# Mutating a minibinder against a Wolbachia head-tail connector protein

The surface this binder covers is mostly helical, a spread of hydrophobic side chains mixed with acidic and polar ones. It belongs to a head-tail connector protein from an unclassified Wolbachia, and the sequence used may be a single domain of that protein.

Target sequence: MSIRSTSPRISVQRKSKPESFPVTLEEVKSFLRIENDQDDKLISDLIFMATDYAEWHMEKSLVKQTWQVSYEDYVPRRIYLSYGPVSKIVLATAMMSKNQEKSTLKYYFSDVGGYVEFFNCLNAIRVDVVYEAGYDNVPEQIKLGIMCNSSDLI

Starting minibinder, 84 residues: SSSFKFLYFVLLIIIMVLKGISKDDIKKELKELIEYLFEDIGEDPDSEEYQDFIKKLKNLTTRSEFLEFLKELLEYYFNKIKNQ

Computed backbone of the complex, before any changes:
């Protein structure tokens, strides 16, 4: 009889920084006809920080990007994926023991439910799921709404 | 929570500053953001930190000052929720 933790250790990390934001510096400058570069870095930092905060707070991806979720100590049969909407699973792997290479898992993916469900991985010491999440077109609607209505919404 | 409202609120302020909207209107929106963020982290609006942000807000005049203030406020907020 093995003693196992019933509480999984879960981590979620961004695998790559997204190449775009809901509103980019160039788009803001073009729309507002700003021709100087005086505050460019500061504006870019603020856009990134606002987007990052919103994503972290909502647990939603506003633009397409890649995440990894990792489970250690206890791996449930069904793993819910944060930072949705989830569009696809890139790779799911398991480590069955410290002395073995990771192996690819078979899974069922529910895009509506935002989860993967495994058929045969229950004794793994670690599972990693790499997935893509983010809205297709929501950033464009946000850009247009903000740019067209910002002075009037107050 | 209405997390999209947070994103819209921050982006609205950035756009107002860049469009050169009146300083009073920008300060009104920044004050509302301060109130929202402090309520979210559970800090008393009579706290020394809240009052320091309000005092600094009153003295802002330039575009760069408004943007730096917004960044400072968001960094404070992020640090607080990360440590909860």
């Amino acid at each position: 009889m093995s003693i196992r933790s019933t509480s999984p250790r879960i981590s979620v990390q961004r695998k790559s920084k997204p190449e775009s934001f809901p509103v980019t510096l160039e788009e803001v400058k073009s729309f507002l006809r700003i021709e100087n570069d005086q505050d460019d870095k500061l504006i870019s930092d603020l856009i990134f920080m606002a987007t990052d905060y919103a994503e972290w707070h909502m647990e939603k991806s506003l633009v397409k990007q890649t995440w990894q979720v990792s489970y250690e100590d206890y791996v449930p049969r069904r793993i819910y994926l944060s930072y949705g909407p989830v569009s696809k699973i890139v790779l799911a792997t398991a480590m069955m023991s410290k002395n073995q290479e990771k192996s690819t898992l078979k899974y069922y993916f529910s895009d509506v439910g935002g989860y993967v469900e495994f058929f045969n991985c229950l004794n793994a010491i670690r599972v990693d799921v790499v997935y893509e999440a983010g809205y297709d077109n929501v950033p464009e609607q946000i850009k247009l709404g903000i740019m067209c209505n910002s002075s009037d919404l107050i | 929570s209405s997390s999209f409202k947070f994103l819209y609120f921050v982006l609205l302020i950035i756009i107002m500053v860049l469009k050169g909207i009146s300083k009073d209107d920008i300060k009104k929106e920044l004050k509302e953001l301060i109130e929202y963020l402090f309520e979210d982290i559970g800090e008393d609006p009579d706290s020394e930190e809240y009052q320091d942000f309000i005092k600094k807000l009153k003295n802002l005049t330039t575009r760069s000052e408004f943007l730096e203030f917004l960044k400072e406020l968001l960094e404070y907020y992020f640090n607080k929720i990360k440590n909860q």

Every structure and outcome here is computed, with nothing measured at the bench. Each mutant is made from the incumbent, the best design so far, and mutated positions always belong to the binder. The first incumbent is the starting design, which cannot be placed reliably on the target.

## Helix 1 and the target's hydrophobic surface

Relative to the start, leucine 11 to methionine in helix 1 greatly strengthens the predicted association. The binder now has a defined position, with Met11 against target Ile47 and Ile146. Methionine is longer and more flexible than leucine, which may let it settle between these branched side chains. This mutant becomes the incumbent.

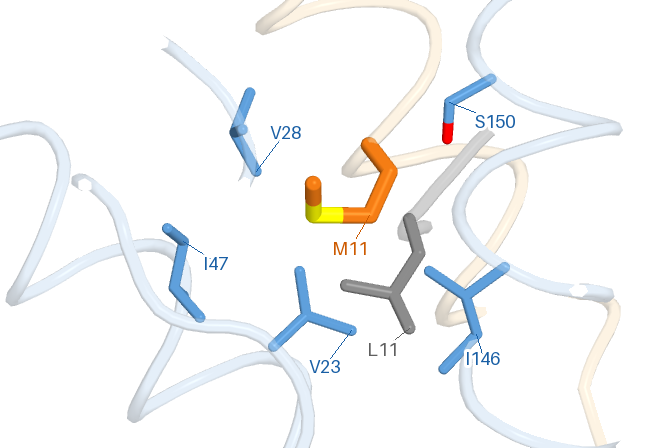
Leucine 11 to methionine, with the old side chain gray, the new one orange and target residues, including Ile47 and Ile146, blue. These views use one predicted model apiece and draw its polar contacts as dashes; the discussion ignores those that don't recur across predictions.

For isoleucine 15 to alanine, one turn along the helix, the computed binding verdict is worse. Ile15 rests against target Leu32, which alanine hardly reaches, so lost hydrophobic contact is a likely cause. Elsewhere, binder Arg63, Leu67 and Lys82 lose contacts with target Gln38, Ile43 and Asp52, respectively. Ile15 stays.

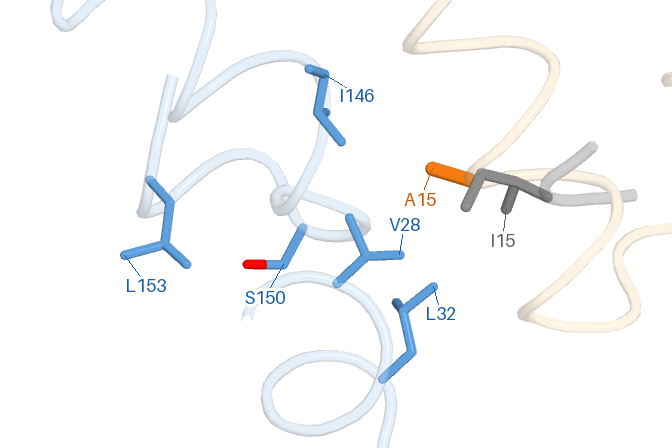
Isoleucine 15 to alanine, near target Val28, Leu32 and Leu153.

Methionine 16 to isoleucine in helix 1, with leucine 74 to isoleucine in helix 4, severely compromises predicted affinity. In the incumbent, Met16 grazes target Leu153 and Leu74 lies against target Met49; the mutant has no dependable placement. Isoleucine branches close to the backbone and may fit these helices poorly, but either mutation could be responsible. Neither is kept.

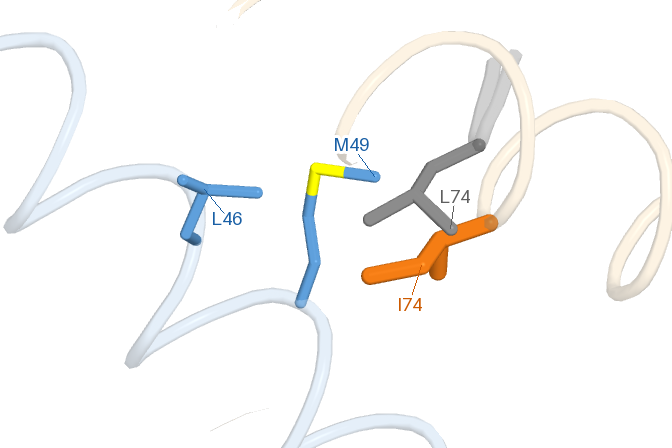
Leucine 74 to isoleucine, beside target Leu46 and Met49.

## Around target Gly145 and Asp39

Compared with the incumbent, tyrosine 8 to glutamine in helix 1, with serine 64 to threonine in helix 4, strengthens the modelled association. Tyr8 lies across target Gly145, Ile146 and Asn149 and hydrogen-bonds to the last, whereas the slimmer Gln8 sits against Gly145 and bonds to its backbone. Thr64 keeps serine's hydrogen bond to target Asp39 and adds close contact there, plausibly through its extra methyl group.

Binder Phe4 also gains target Gly145 and Ile146, while binder Leu18 leaves target Ile34 and binder Lys82 loses its salt bridge to target Asp52. The credit cannot be divided between the mutations, and both carry forward.

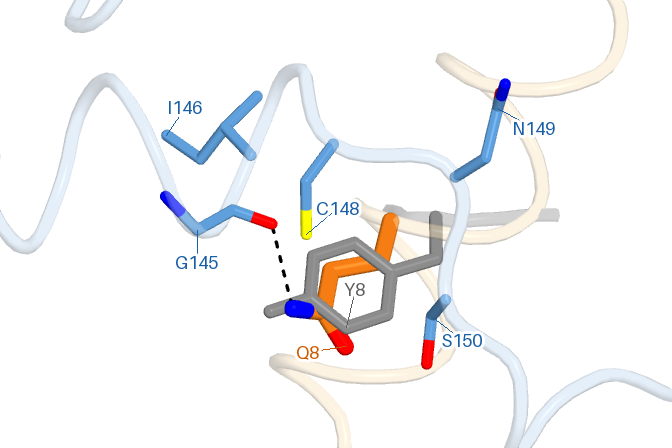
Tyrosine 8 to glutamine, near target Gly145, Ile146 and Asn149.

With arginine 63 to lysine in helix 4, predicted binding holds about steady. Arg63 hydrogen-bonds to the backbone of target Gln38 and forms a salt bridge with target Asp39, while lysine only brushes Asp39. These polar links apparently add little, perhaps because water competes for them. The incumbent stands.

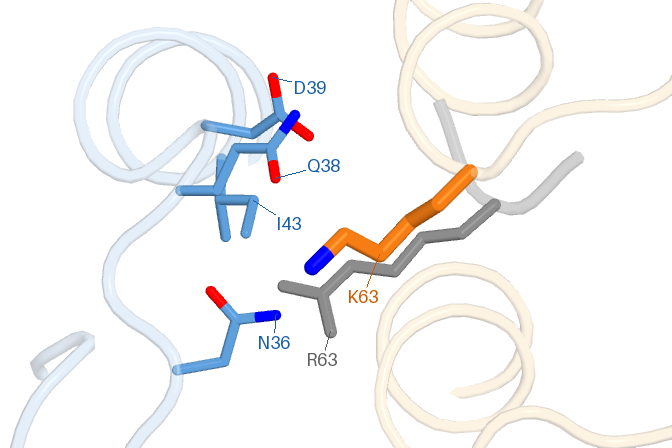
Arginine 63 to lysine, beside target Gln38 and Asp39.

Glutamine 8 to leucine, with glutamine 84 to phenylalanine at the binder's C-terminus, sharply reduces expected affinity. Leu8 touches target Ile146, but its side chain cannot hydrogen-bond to target Gly145. Binder Phe4 and Phe6 also lose target Gly145 and Ala50, respectively. Residue 84 makes no lasting contact in either form, which points toward position 8 without proving it. Both mutations are dropped.

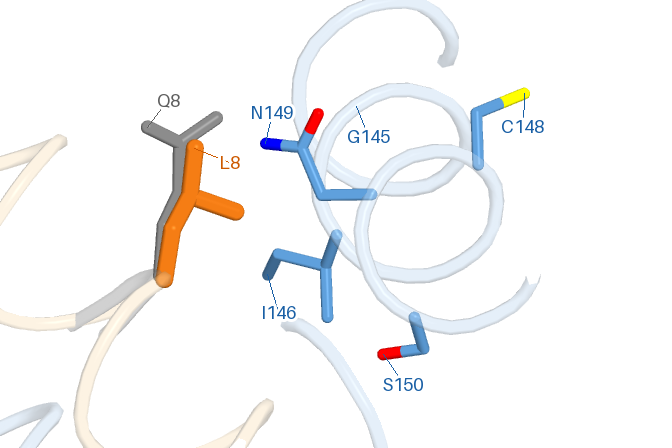
Glutamine 8 to leucine, near target Gly145 and Ile146.

Against the incumbent, leucine 67 to lysine in helix 4 greatly weakens the predicted association. Leu67 nests among target Asp39, Leu42, Ile43 and Leu46, and with lysine the binder no longer docks convincingly. Burying a charge in this largely nonpolar patch probably costs more than the nearby aspartate can repay. Leu67 stays.

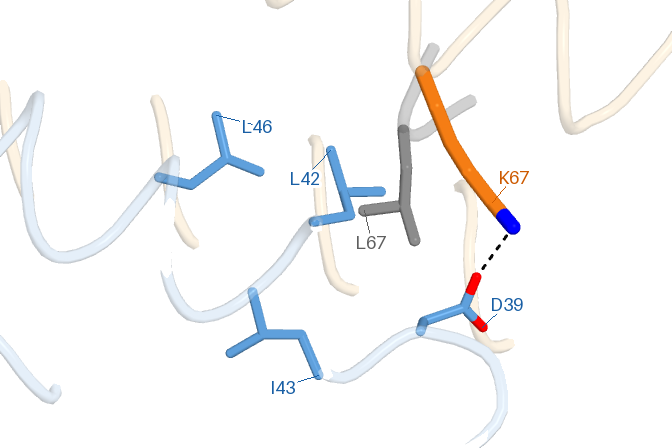
Leucine 67 to lysine, among target Asp39, Leu42, Ile43 and Leu46.

## Along helices 1 and 4

The computed verdict on lysine 5 to arginine in helix 1 is essentially unchanged binding. Neither side chain holds a steady contact with the target, and the positive charge is conserved. Binder Leu12 loses target Leu153 at no evident cost. The incumbent keeps Lys5.

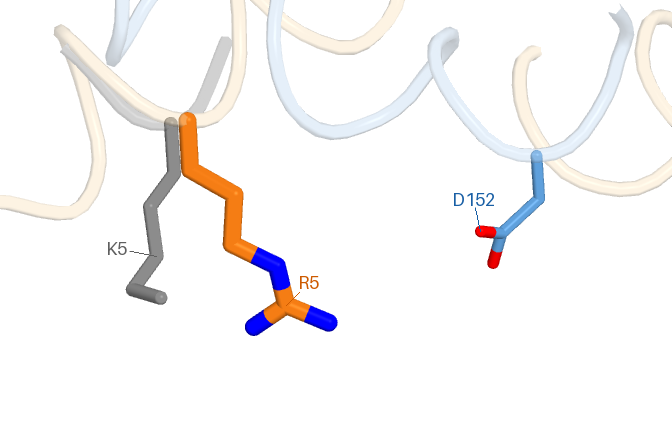
Lysine 5 to arginine, shown with target Asp152.

Glutamate 68 to proline and tyrosine 77 to phenylalanine, both in helix 4, together badly compromise predicted affinity. Pro68 meets target Leu42 more fully than glutamate does, but proline lacks the backbone NH that a helix needs. Distortion could explain why nearby binder Arg63 and Thr64 lose their polar links to the target's Gln38 and Asp39 loop.

Phe77, lacking the hydroxyl, gives up both the hydrogen bond and the packing that Tyr77 has with target Tyr53, which binder Leu37 and Asp40 engage instead. Either mutation could do the damage, and neither is retained.

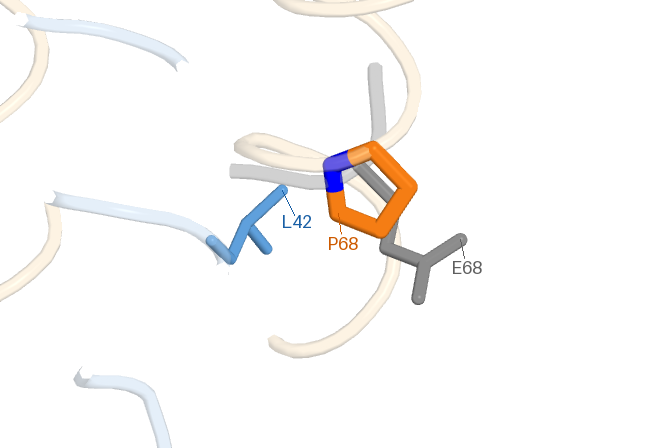
Glutamate 68 to proline, next to target Leu42.

Relative to the incumbent, leucine 18 to alanine in helix 1, with leucine 67 to isoleucine, makes the modelled association far weaker. Leu18 covers target Leu32 and Ile43, and Leu67 also meets Ile43, so both helices converge there. Trimming one leucine and reshaping the other may undo this shared cluster, since the mutant has no trustworthy binding position. Their separate effects are unknown, and both leucines stay.

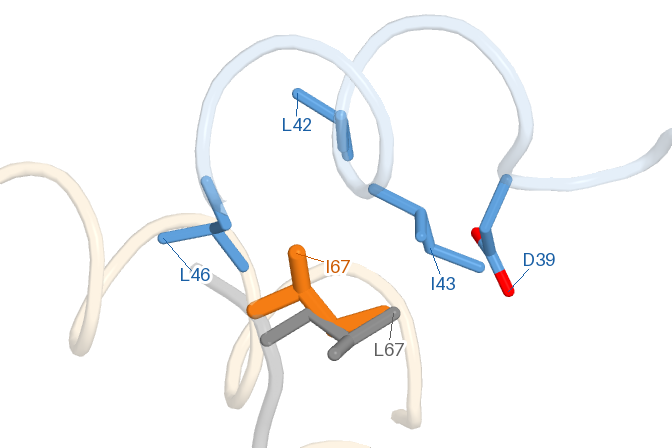
Leucine 67 to isoleucine, among target Leu42, Ile43 and Leu46.

For leucine 7 to phenylalanine in helix 1, predicted binding comes out worse. The ring keeps leucine's contacts with target Ala50, Ala54 and Ile146 and adds Thr51. However, binder Phe4 loses target Ile146 and binder Phe6 loses target Ala50, suggesting that the extra bulk displaces its neighbours. Leu7 is retained.

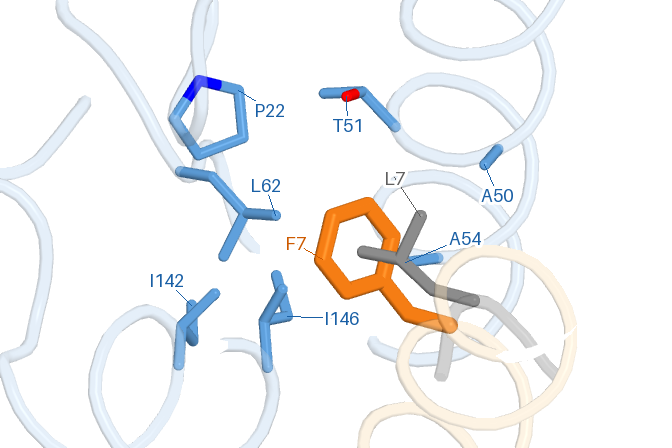
Leucine 7 to phenylalanine, near target Ala50, Thr51, Ala54 and Ile146.

Threonine 64 to tyrosine, paired with leucine 67 to methionine, cuts expected affinity steeply. The incumbent holds target Asp39 through Thr64 and the adjoining hydrophobic patch through Leu67, but the mutant's placement is too uncertain to read contacts from. Tyrosine may be too large for threonine's role, or methionine may fill the patch less snugly. The pair is discarded.

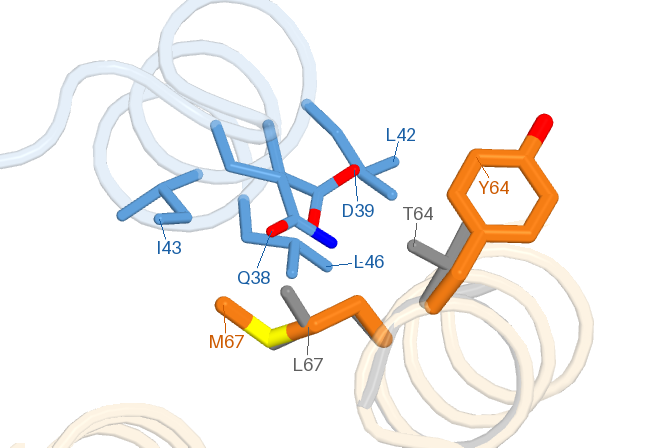
Threonine 64 to tyrosine and leucine 67 to methionine, overlaid on the incumbent's pose near target Asp39, Leu42 and Ile43.

Serine 3 to leucine in helix 1, with glutamate 29 to leucine in helix 2, leaves the predicted association far weaker than the incumbent's. Leu3 retains serine's contacts with target Ala54 and His57 and adds Tyr53 and Met58, but forfeits the hydrogen bond to His57. Binder Phe4 and Phe6 each lose a contact, and binder Gln8 loses its bond to target Gly145, as though the larger residue shifts helix 1. Position 29 has no stable target contact either way, though it could affect the fold. Neither mutation carries forward.

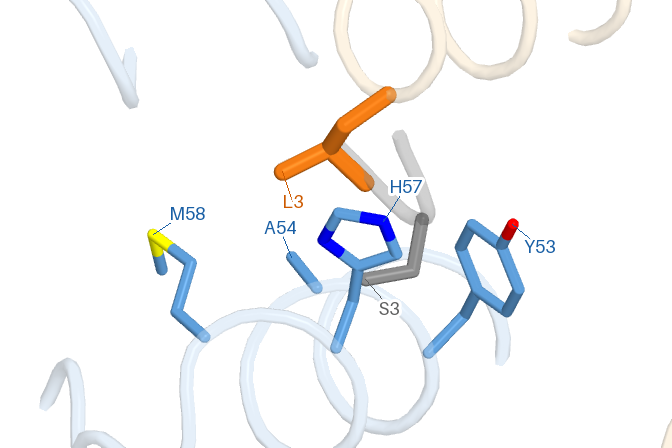
Serine 3 to leucine, near target Tyr53, Ala54, His57 and Met58.

## Hydrogen bonds to the target backbone

The modelled binding verdict for arginine 63 to asparagine is about level. The short, neutral side chain loses both the backbone bond to target Gln38 and the salt bridge to target Asp39, while binder Lys82 regains target Asp52. As with lysine here, arginine's contacts appear dispensable. The incumbent is unchanged.

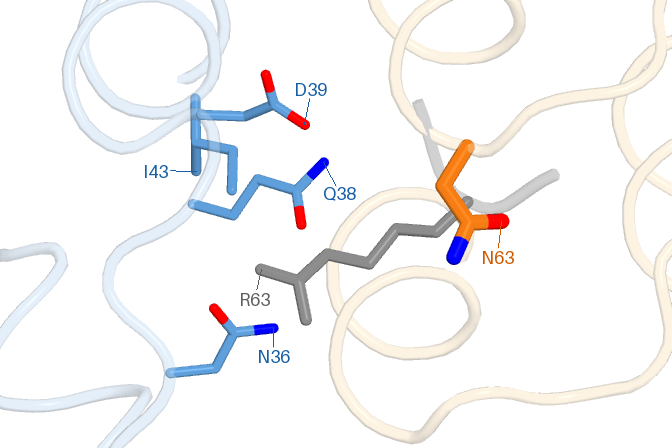
Arginine 63 to asparagine, beside target Gln38 and Asp39.

Glutamine 8 to asparagine, with neighbouring phenylalanine 9 to glutamine, lowers predicted affinity. Asparagine keeps the amide but is one carbon shorter, and it only skims target Ile142 and Ile146, without the bond to Gly145. Binder Phe4 loses target Gly145 and Ile146 too. Residue 9 has no persistent target contact before or after, so insufficient reach at position 8 is plausible, though not isolated. Both are set aside.

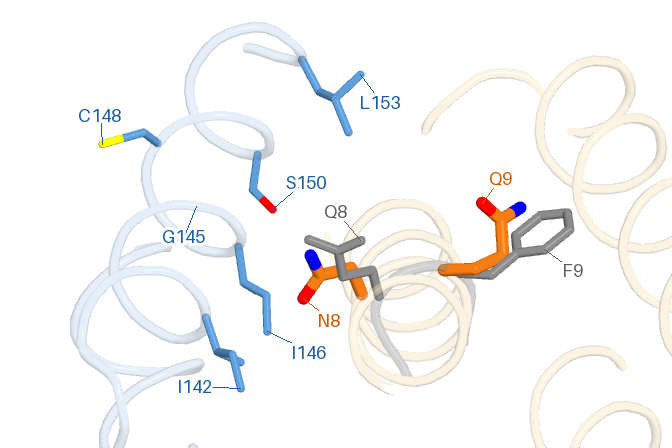
Glutamine 8 to asparagine and phenylalanine 9 to glutamine, with target Ile142, Gly145 and Ile146.

## The target helix from Leu42 to Trp56

Relative to the incumbent, phenylalanine 6 to valine in helix 1, with isoleucine 81 to alanine in helix 4, greatly strengthens the predicted association. Val6 keeps phenylalanine's contact with target Tyr53 but not Ala50. Ala81 only grazes target Tyr53 and Trp56, where isoleucine makes full contact.

Helix 1 also changes partners: binder Phe4, Leu7 and Gln8 gain target Leu62, Thr51 and Cys148, respectively. Phe4 and Gln8 stop pressing on target Gly145, and binder Met11 leaves target Ile146. Less bulk around Tyr53 may let the binder seat better, but the contacts alone do not explain so large a gain or assign it to one mutation. Both enter the incumbent.

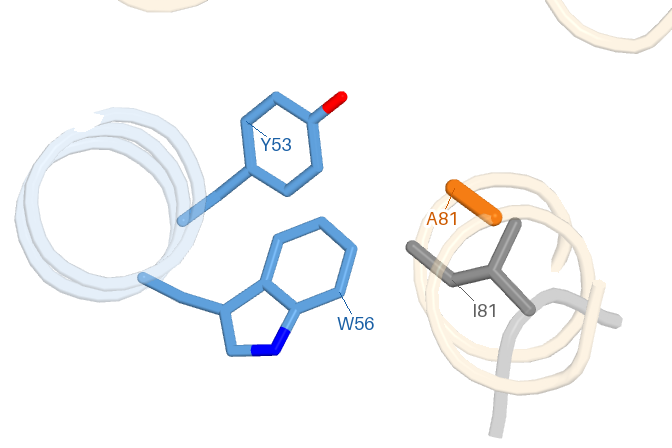
Isoleucine 81 to alanine, beside target Tyr53 and Trp56.

For glutamine 8 to phenylalanine, with lysine 71 to valine in helix 4, computed binding is far worse. Phe8 keeps target Ile146 but loses Cys148 and the backbone bond to Gly145. Val71 keeps target Leu46 and Met49 but loses Leu42 and lysine's salt bridge to Asp45. Binder Leu7 and Met11 shed contacts while binder Leu12 and Ile15 gain some. Each mutation removes a polar link, so either may matter, and neither is kept.

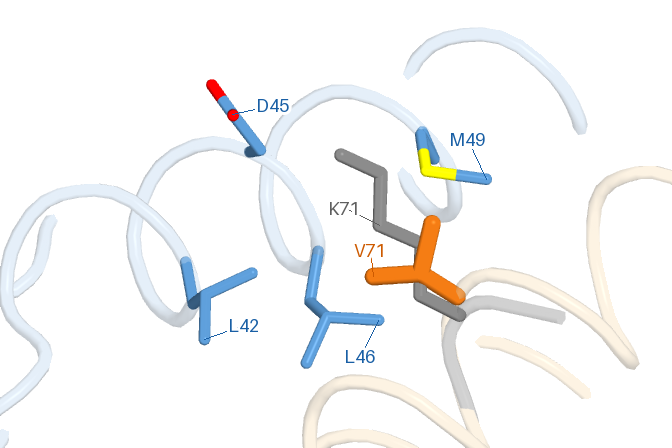
Lysine 71 to valine, near target Leu42, Asp45, Leu46 and Met49.

## The whole interface

The best design overall, predicted to bind far better than the start, carries phenylalanine 6 to valine, tyrosine 8 to glutamine, leucine 11 to methionine, serine 64 to threonine and isoleucine 81 to alanine. Its interface is modelled with confidence.

Final sequence: SSSFKVLQFVMLIIIMVLKGISKDDIKKELKELIEYLFEDIGEDPDSEEYQDFIKKLKNLTTRTEFLEFLKELLEYYFNKAKNQ

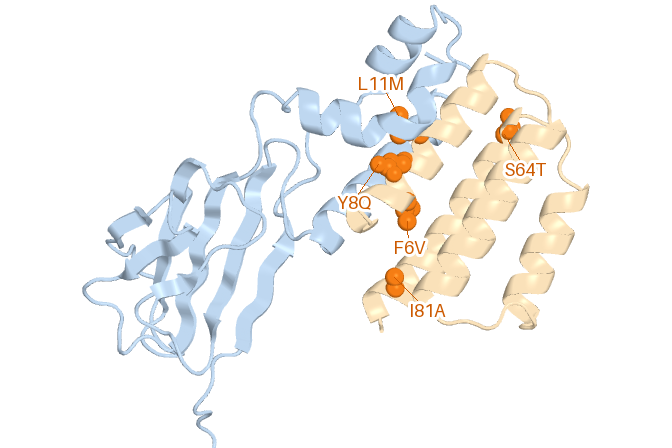
The final complex, with the target pale blue, the binder pale orange and side chains that differ from the start as orange spheres.

The predictions favor two binder helices presenting hydrophobic side chains of well-matched size. On helix 1, these are flexible Met11 against target Val23, Ile47 and Met147, leucine rather than phenylalanine at 7, and Ile15 and probably Leu18 to cover target Leu32. On helix 4, they favor Leu67 against target Leu42, Ile43 and Leu46. Near target Tyr53, the smaller Val6 and Ala81 are preferred as a pair.

The favored polar residues, on evidence from double mutants only, are binder Gln8 reaching the backbone of target Gly145, and binder Ser3, Thr64, Lys71 and Tyr77 meeting target His57, Asp39, Asp45 and Tyr53, respectively. Binder positions 5 and 63 tolerate the replacements tried. The predictions argue against a positive charge at 67 and truncation at 15, and less directly against proline within helix 4 or trading those polar links for hydrophobic bulk.